# A nanobody on the strands of an OstA family protein

The surface this nanobody covers on its target, a bacterial OstA family protein, is a stretch of beta strands rich in aromatic side chains, along with a loop aspartate. Structures and changes in binding are all computed here, and none has been confirmed by measurement.

Target sequence: MRLKYLYIFGILFLVSSVTFADQFVPEFNQMKKIRCDIEEIIYNQDNSVVSKNKYFRIFNLDDENKKIYIQKAPVDGISYYESNRIDFYMQQMTDDFIMQTKATIDKENMKYTSDSVINYDSMFFGTRKARADGTCFAI

Starting nanobody: QVQLVESGGGLVRTGGSLRLSCAASGSTFPIDQAKWYRQAPGLQREWIATIFENGMKIYASSVEGRFTGSRENEETVYLYLNNLEPEDTAVYYCEVKVSNGKPPYWGQGTQVTVSS

Predicted structure:
Amino acid sequence: MRLKYLYIFGILFLVSSVTFADQFVPEFNQMKKIRCDIEEIIYNQDNSVVSKNKYFRIFNLDDENKKIYIQKAPVDGISYYESNRIDFYMQQMTDDFIMQTKATIDKENMKYTSDSVINYDSMFFGTRKARADGTCFAI
Amino acid sequence: QVQLVESGGGLVRTGGSLRLSCAASGSTFPIDQAKWYRQAPGLQREWIATIFENGMKIYASSVEGRFTGSRENEETVYLYLNNLEPEDTAVYYCEVKVSNGKPPYWGQGTQVTVSS
Repeated sequence: MRLKYLYIFGILFLVSSVTFADQFVPEFNQMKKIRCDIEEIIYNQDNSVVSKNKYFRIFNLDDENKKIYIQKAPVDGISYYESNRIDFYMQQMTDDFIMQTKATIDKENMKYTSDSVINYDSMFFGTRKARADGTCFAI
Repeated sequence: QVQLVESGGGLVRTGGSLRLSCAASGSTFPIDQAKWYRQAPGLQREWIATIFENGMKIYASSVEGRFTGSRENEETVYLYLNNLEPEDTAVYYCEVKVSNGKPPYWGQGTQVTVSS
């Protein structure tokens, strides 16, 4: 099948929709995956509630190398990684804000908790805090 | 081929509410990320909100608590504007990234006018 381009019967190079990511994802497909469904509360600096948020995160776990990924993005700030618990730091940066998070996945109870600081991309916009809790399960 | 249509703008009084929508038509790919911006006459465009594919939402501090983003389906994103003030008067734009590997798409905007 496949492409002529290689004459090998390798086909459909593209068609095959064999994307670069698909071929190099076997590592992620073989990792343990957990999904955490998360509820988050965002607070003003005076601790009053500003808003509530619901979302999910998918983590890929490499227990052998003690690595954790949010989907395919590595988490570099791992402070504790054992069979019962992973404590880590993550940062989400956009042109519009920076969110810095200290998180724990409790693997015994399959729970997620985190505390975050959200800085909007200017000293003039102030800072908010967030607390999140979630329930996790293997997928 | 992908077209964004913002709608839901209008004239409201101070304290009023509106729901803006942003629909990606012509796409076979779901919306991956949506952002809302606004631009008042003579001012630079202001980021208001980002809505991620996993349901996470982050707002500019100027609107947090009053504005709420949501996704009803993979093709439409909403922005609920509550407790509107005259300073919220602007043209509101959405920017949408779909899962097609291309740069984000922009709509033409919808006017929101808040009277005293």

Numbering runs sequentially along each chain, without an antibody scheme. The binder relies mostly on CDR2, helped by Lys35 in CDR1 and by framework residues: its Trp47 rests on the target's Asp96, Phe97 and Tyr120, and its Glu64 pairs with the target's Arg128.

Each mutant is compared with the parent sequence, the best design up to that point. Swapped residues always belong to the binder.

## 1. Positions 54 and 59

Serine goes in place of Asn54, and lysine in place of Tyr59. Asn54 lies against the target's Tyr55 and Phe56 and hydrogen-bonds to the latter's backbone, while Tyr59's backbone bonds to the target's Tyr120. Given these swaps, the binder is predicted to bind worse. No reliable pose emerges, though serine may be too short to bond as asparagine does.

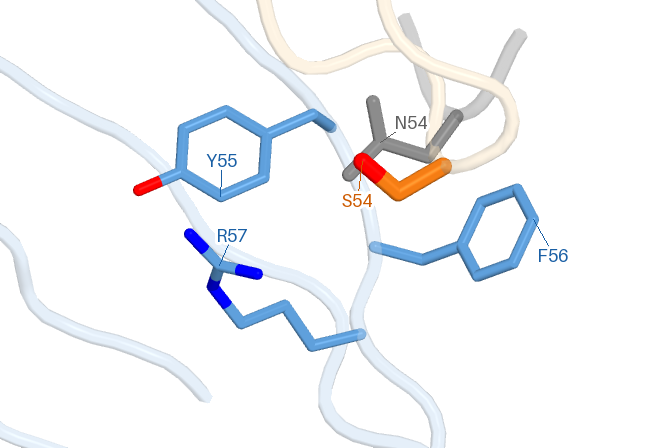
Serine in place of Asn54 near the target's Tyr55, Phe56 and Arg57, with the old side chain gray, the new one orange and target residues blue. Throughout, dashed lines are the polar contacts of just the one model drawn; only those that persist from model to model count as bonds in the text.

## 2. Positions 52 and 54

Isoleucine in place of Phe52, which rests on the target's Gln92 and Phe97, comes with alanine in place of Asn54. The pair is predicted to be highly detrimental to binding. The mutant cannot be placed with confidence, and losing either the aromatic ring or the bonding amide could be responsible.

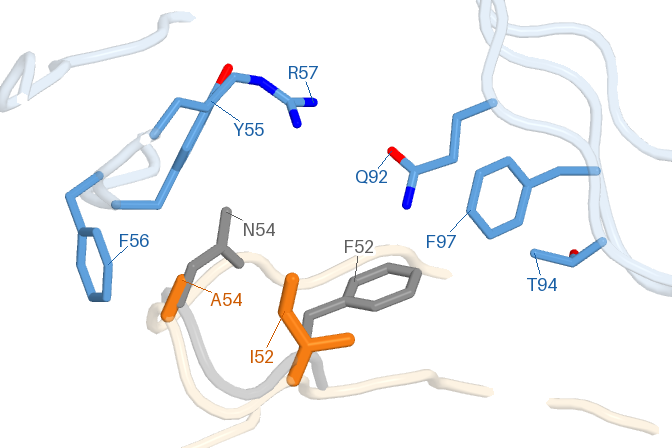
Ile52 and Ala54 overlaid on the parent's pose, near the target's Phe56, Gln92 and Phe97.

## 3. Positions 50 and 52

This mutant has isoleucine in place of Thr50, which only grazes the target's Asp96 and Phe97, and serine in place of Phe52. The computed verdict is a badly impaired binder. Its pose is uncertain, but a small polar serine seems a poor substitute for a ring lying against the target's Phe97.

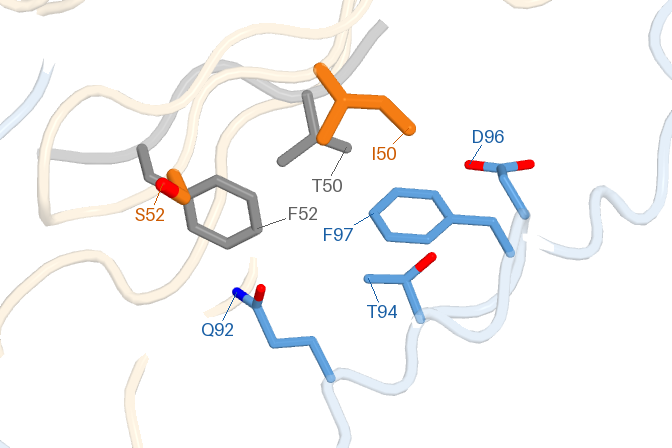
Ile50 and Ser52 near the target's Gln92, Asp96 and Phe97.

## 4. Positions 35 and 50

Phenylalanine in place of Lys35, the salt-bridge partner of the target's Asp96, joins methionine in place of Thr50. Modelling suggests that this severely hinders recognition, and it yields no trustworthy pose. Both new side chains are hydrophobic, which plausibly leaves the aspartate's charge unsatisfied.

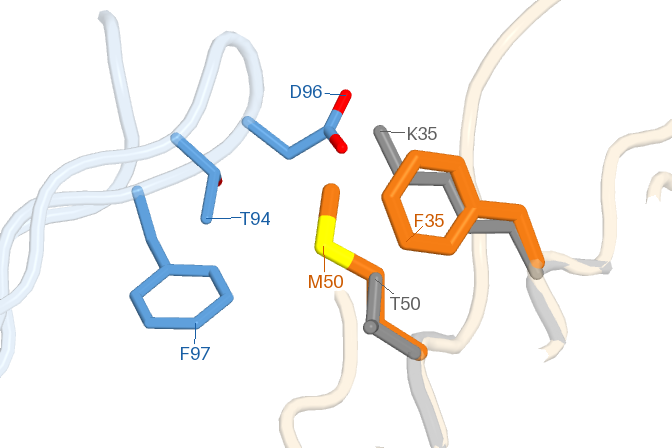
Phe35 and Met50 overlaid on the parent's pose, near the target's Thr94, Asp96 and Phe97.

## 5. Positions 50 and 53

Here we have leucine in place of Thr50 and aspartate in place of Glu53, which brushes the target's Phe56. Predicted binding suffers greatly, and the mutant finds no settled position. Neither original residue makes much contact, so the contacts do not explain the loss.

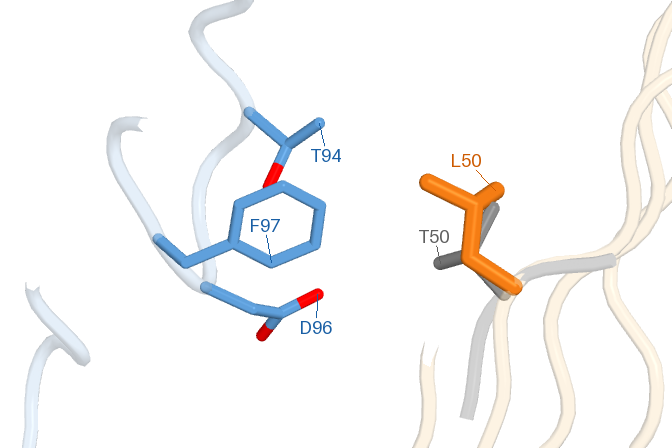
Leu50 near the target's Thr94, Asp96 and Phe97.

## 6. Positions 55 and 59

Aspartate goes in place of Gly55, which skims the target's Asn53, Lys54 and Tyr55, and histidine in place of Tyr59, whose backbone bonds to the target's Tyr120. With these swaps the nanobody is predicted to bind better, and it becomes the parent sequence.

Asp55 packs against the target's Tyr55, while His59 makes only glancing contact. The binder's Ser61 gains a backbone hydrogen bond to the target's Arg128, though its Glu64 loses the salt bridge there. Filling the space beside the target's tyrosine may help, but neither swap is tested alone.

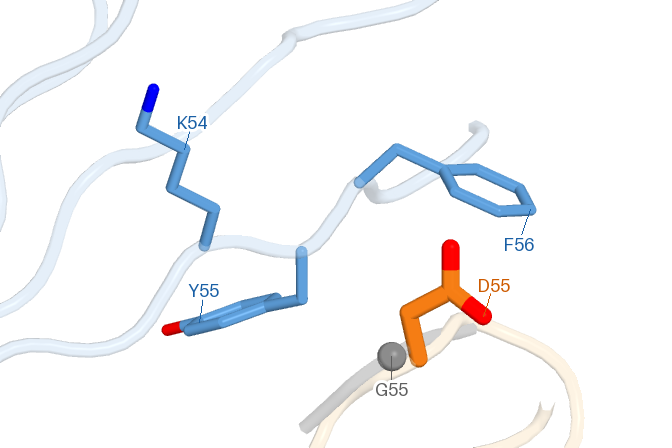
Asp55 in place of glycine, near the target's Lys54, Tyr55 and Phe56.

## 7. Positions 54 and 55

Methionine in place of Asn54, still bonded to the target's Phe56, accompanies tryptophan in place of Asp55, which leans on the target's Tyr55. These swaps are predicted to be very harmful. With no dependable pose, we can only infer that the turn misses its amide or cannot hold so much bulk.

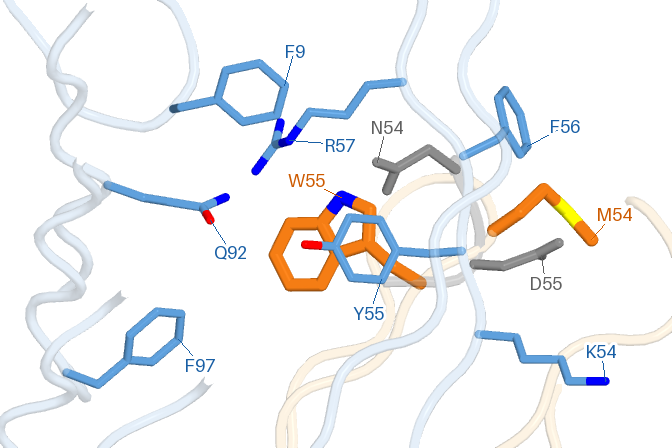
Met54 and Trp55 overlaid on the parent's pose, near the target's Tyr55, Phe56 and Arg57.

## 8. Positions 29 and 56

Serine goes in place of Phe29, which has no lasting target contact, and phenylalanine in place of Met56, which sits against the target's Tyr55, Gln92 and Met99. The predicted verdict is an improved binder, and both swaps carry forward.

The binder's Phe56 keeps methionine's neighbours, and its Lys57 gains a hydrogen bond to the backbone of the target's Lys54. A flat ring may fit this partly hydrophobic patch more snugly. Ser29 stays clear of the target, though an indirect effect is possible.

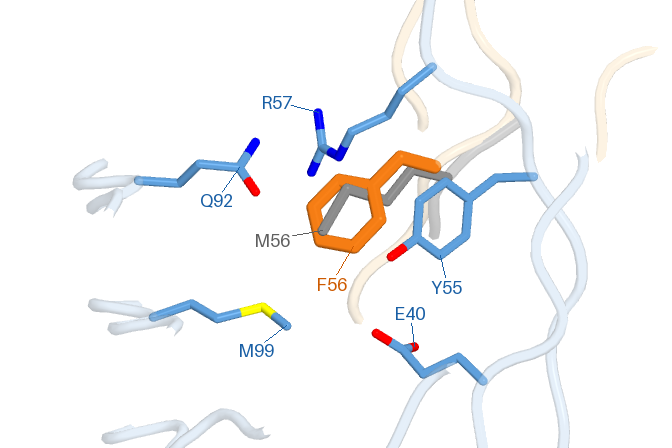
The binder's Phe56 in place of methionine, near the target's Tyr55, Gln92 and Met99.

## 9. Positions 56 and 58

Tryptophan in place of the binder's Phe56 is paired with alanine in place of Ile58, which packs against the target's Phe97. The model suggests that recognition is greatly hindered and offers no convincing pose. Tryptophan may crowd the patch by the target's Tyr55, or alanine may leave a gap beside its Phe97.

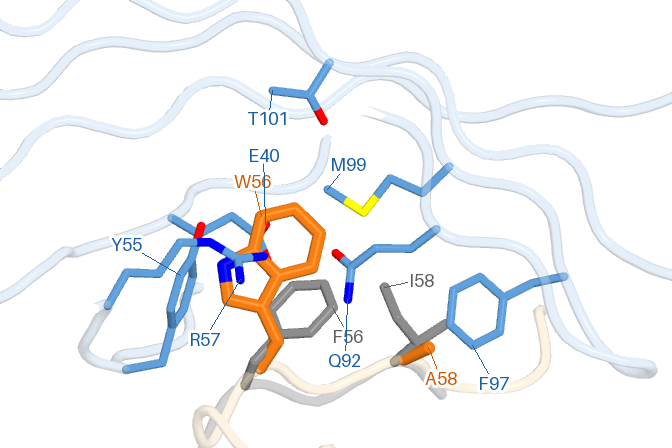
Trp56 and Ala58 overlaid on the parent's pose, near the target's Tyr55, Phe97 and Met99.

## 10. Positions 54 and 56

Serine in place of Asn54 returns, now with alanine in place of the binder's Phe56. The old residues touch the target's Phe56 and Tyr55, respectively. Computed binding falls sharply, and the pose is unresolved. Shortening both side chains probably removes too much of the loop's contact with that strand.

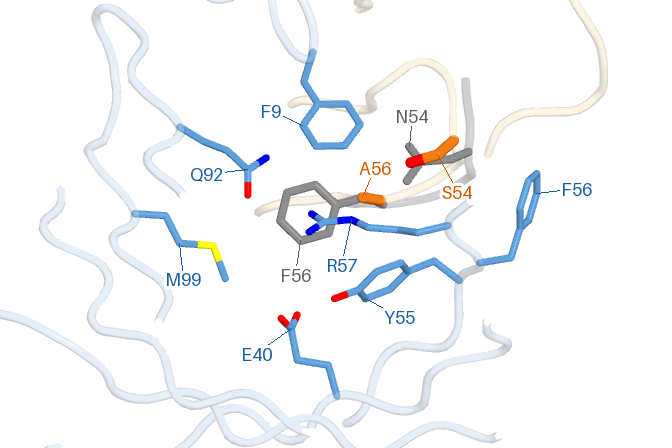
Ser54 and Ala56 near the target's Tyr55, Phe56, Gln92 and Met99.

## 11. Positions 53 and 57

Arginine goes in place of Glu53, which now hydrogen-bonds to the target's Gln71, and valine in place of Lys57, which touches the target's Asn53 and bonds to its Lys54 backbone. This nanobody is expected to bind much worse. No firm pose is found. Reversing a charge near the target's Arg57 could hurt, as could losing lysine's long polar reach.

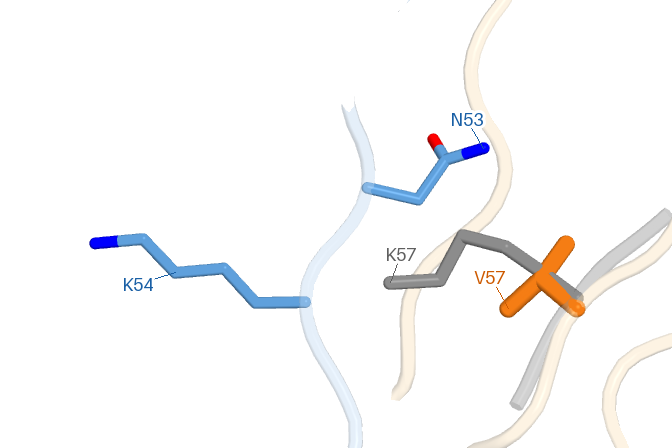
Val57 overlaid on the parent's pose, near the target's Asn53 and Lys54.

## 12. Positions 50 and 55

Serine in place of Thr50, at the fringe of the target's Asp96 and Phe97, comes with alanine in place of Asp55, beside the target's Tyr55. These modest trims are predicted to be strongly detrimental, leaving the pose in doubt. Alanine may offer the tyrosine too little, or threonine may help shape the loop.

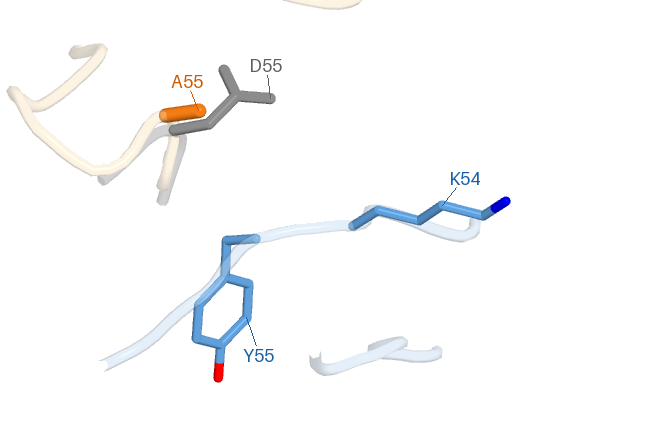
Ala55 overlaid on the parent's pose, near the target's Lys54 and Tyr55.

## 13. Positions 53 and 56

Aspartate goes in place of Glu53, the partner of the target's Gln71, and glutamine in place of the binder's Phe56, which contacts the target's Tyr55, Gln92 and Met99. The computed verdict is a better binder, which becomes the parent sequence.

Asp53 merely grazes the target's Phe56. Gln56 still lies against the target's Tyr55 and adds a hydrogen bond to its Arg57, and the binder's Ser61 bonds further to the target's Arg128. Glutamine may suit this spot by combining methionine's reach with a polar tip. Asp53 also appears in mutant 5, so its partner swap or background evidently matters.

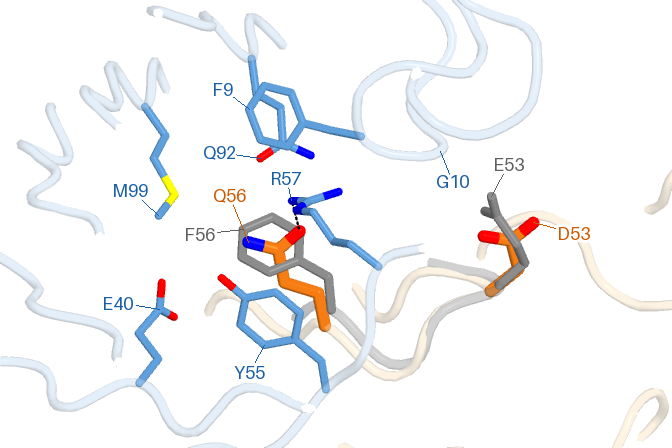
Asp53 and Gln56 near the target's Tyr55, Arg57, Gln92 and Met99.

## 14. Positions 54 and 97

Alanine in place of Asn54, bonded to the target's Phe56, joins glycine in place of the binder's Lys97, a CDR3 residue without steady target contact. Modelling suggests that recognition is much poorer.

Ala54 still touches the target's Phe56, but its hydrogen bonds vanish, and Gly97 makes no lasting contact. The pose shifts: the binder's Tyr37 bonds to the target's Asp96, while its Asp55 leaves the target's Tyr55. Asparagine may be what holds the loop in register.

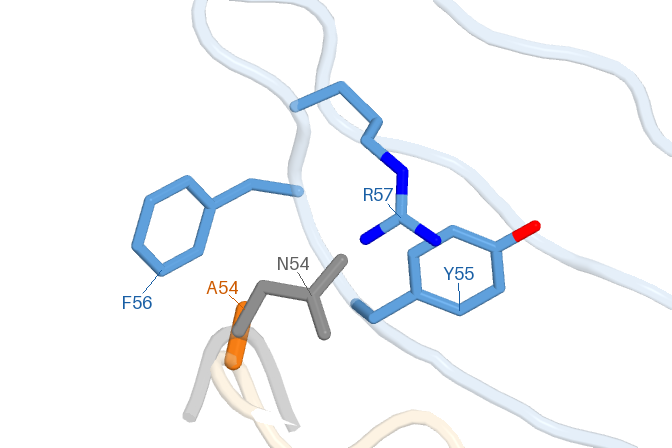
Ala54 near the target's Tyr55, Phe56 and Arg57.

## 15. Positions 33 and 58

Leucine goes in place of Gln33, which has no steady target contact, and tryptophan in place of Ile58, next to the target's Phe97. Predicted binding suffers badly.

Leu33 stays off the target, but Trp58 spreads across its Glu40, Ile42, Phe97, Met99 and Ile118. The binder's Glu64 regains its salt bridge yet leaves the target's Ile42, and its Ser61 loses a bond to the target's Arg128. The contacts alone do not explain so large a drop, though the big ring may crowd the interface.

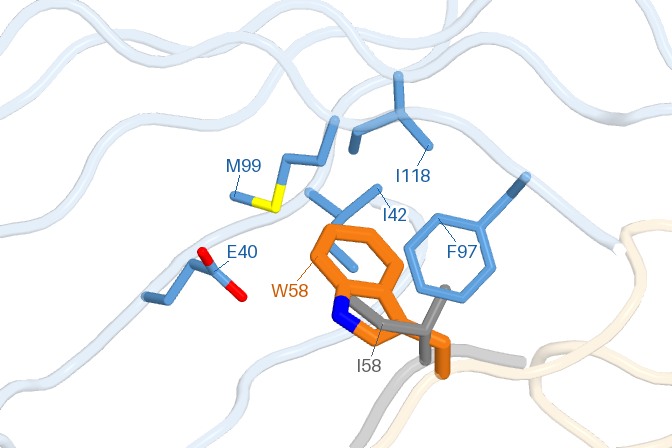
Trp58 among the target's Glu40, Ile42, Phe97, Met99 and Ile118.

## 16. Positions 54 and 55

Glycine in place of Asn54 and threonine in place of Asp55 alter the residues facing the target's Phe56 and Tyr55. Given these swaps, the binder is predicted to bind far worse.

Gly54 hardly reaches the target, and Thr55 takes over bonding to its Phe56 backbone. The binder's Asp53 gains a salt bridge to the target's Arg57, but its Ser61 loses contacts with the target's Tyr120 and Arg128. The turn appears to rearrange at a cost to the framework's fit.

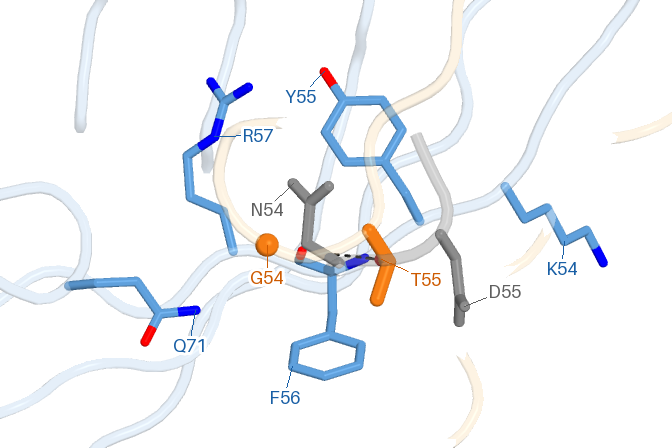
Gly54 and Thr55 near the target's Tyr55, Phe56 and Arg57.

## 17. Positions 54 and 55

Leucine goes in place of Asn54, by the target's Phe56, and glutamate in place of Asp55, by its Tyr55. The combination is predicted to be very unfavorable, with no credible pose. Leucine approximates asparagine's shape but lacks its amide, which suggests that shape alone is insufficient, though the longer acid may also contribute.

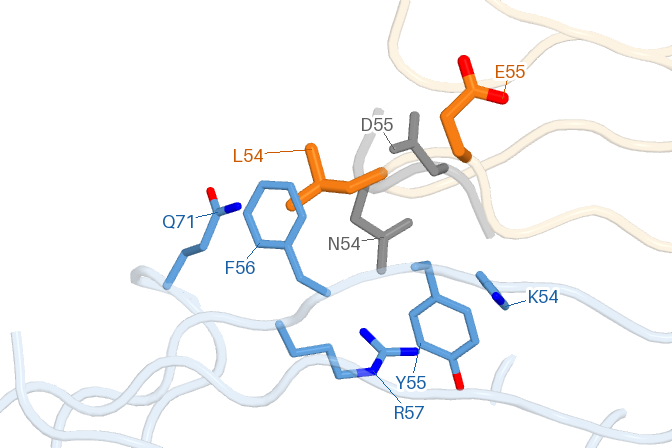
Leu54 and Glu55 near the target's Lys54, Tyr55, Phe56 and Arg57.

## What this target wants

The best design is mutant 13, predicted to bind far better than the start, with a confidently modelled interface. It carries Ser29, Asp53, Asp55, Gln56 and His59.

Final nanobody: QVQLVESGGGLVRTGGSLRLSCAASGSTSPIDQAKWYRQAPGLQREWIATIFDNDQKIHASSVEGRFTGSRENEETVYLYLNNLEPEDTAVYYCEVKVSNGKPPYWGQGTQVTVSS

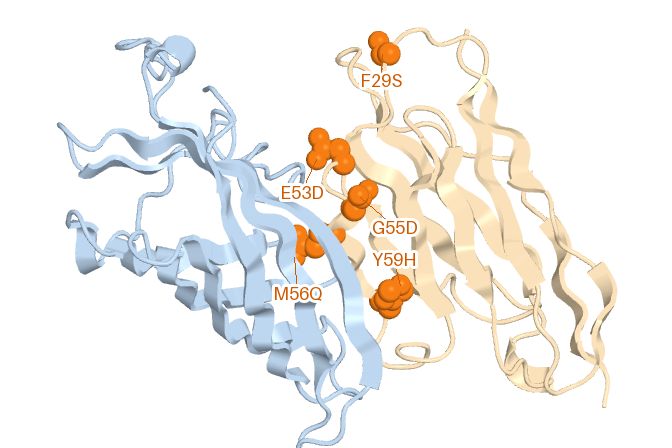
The final complex, with the target pale blue, the binder pale orange and side chains that differ from the start as orange spheres.

The predictions favor a CDR2 that hydrogen-bonds to the backbone of the target's Phe56 through asparagine at binder position 54. Every mutant replacing it fares worse, although each carries a second swap. Beside it, they favor aspartate at 55 against the target's Tyr55, and a medium-sized side chain at 56, with glutamine able to reach the target's Arg57.

Around the target's Phe97, they favor keeping the binder's hydrophobic Trp47, Phe52 and Ile58, along with Thr50. The binder's Lys35 supplies a positive charge for the target's Asp96, its Lys57 lies along the target's Asn53, and its polar Ser61 and Glu64 meet the region around the target's Arg128.

The changes to avoid, on these paired predictions, are tryptophan at binder positions 55, 56 or 58, trimming those positions to alanine, and trading the polar residues at 35 and 54 for hydrophobic ones.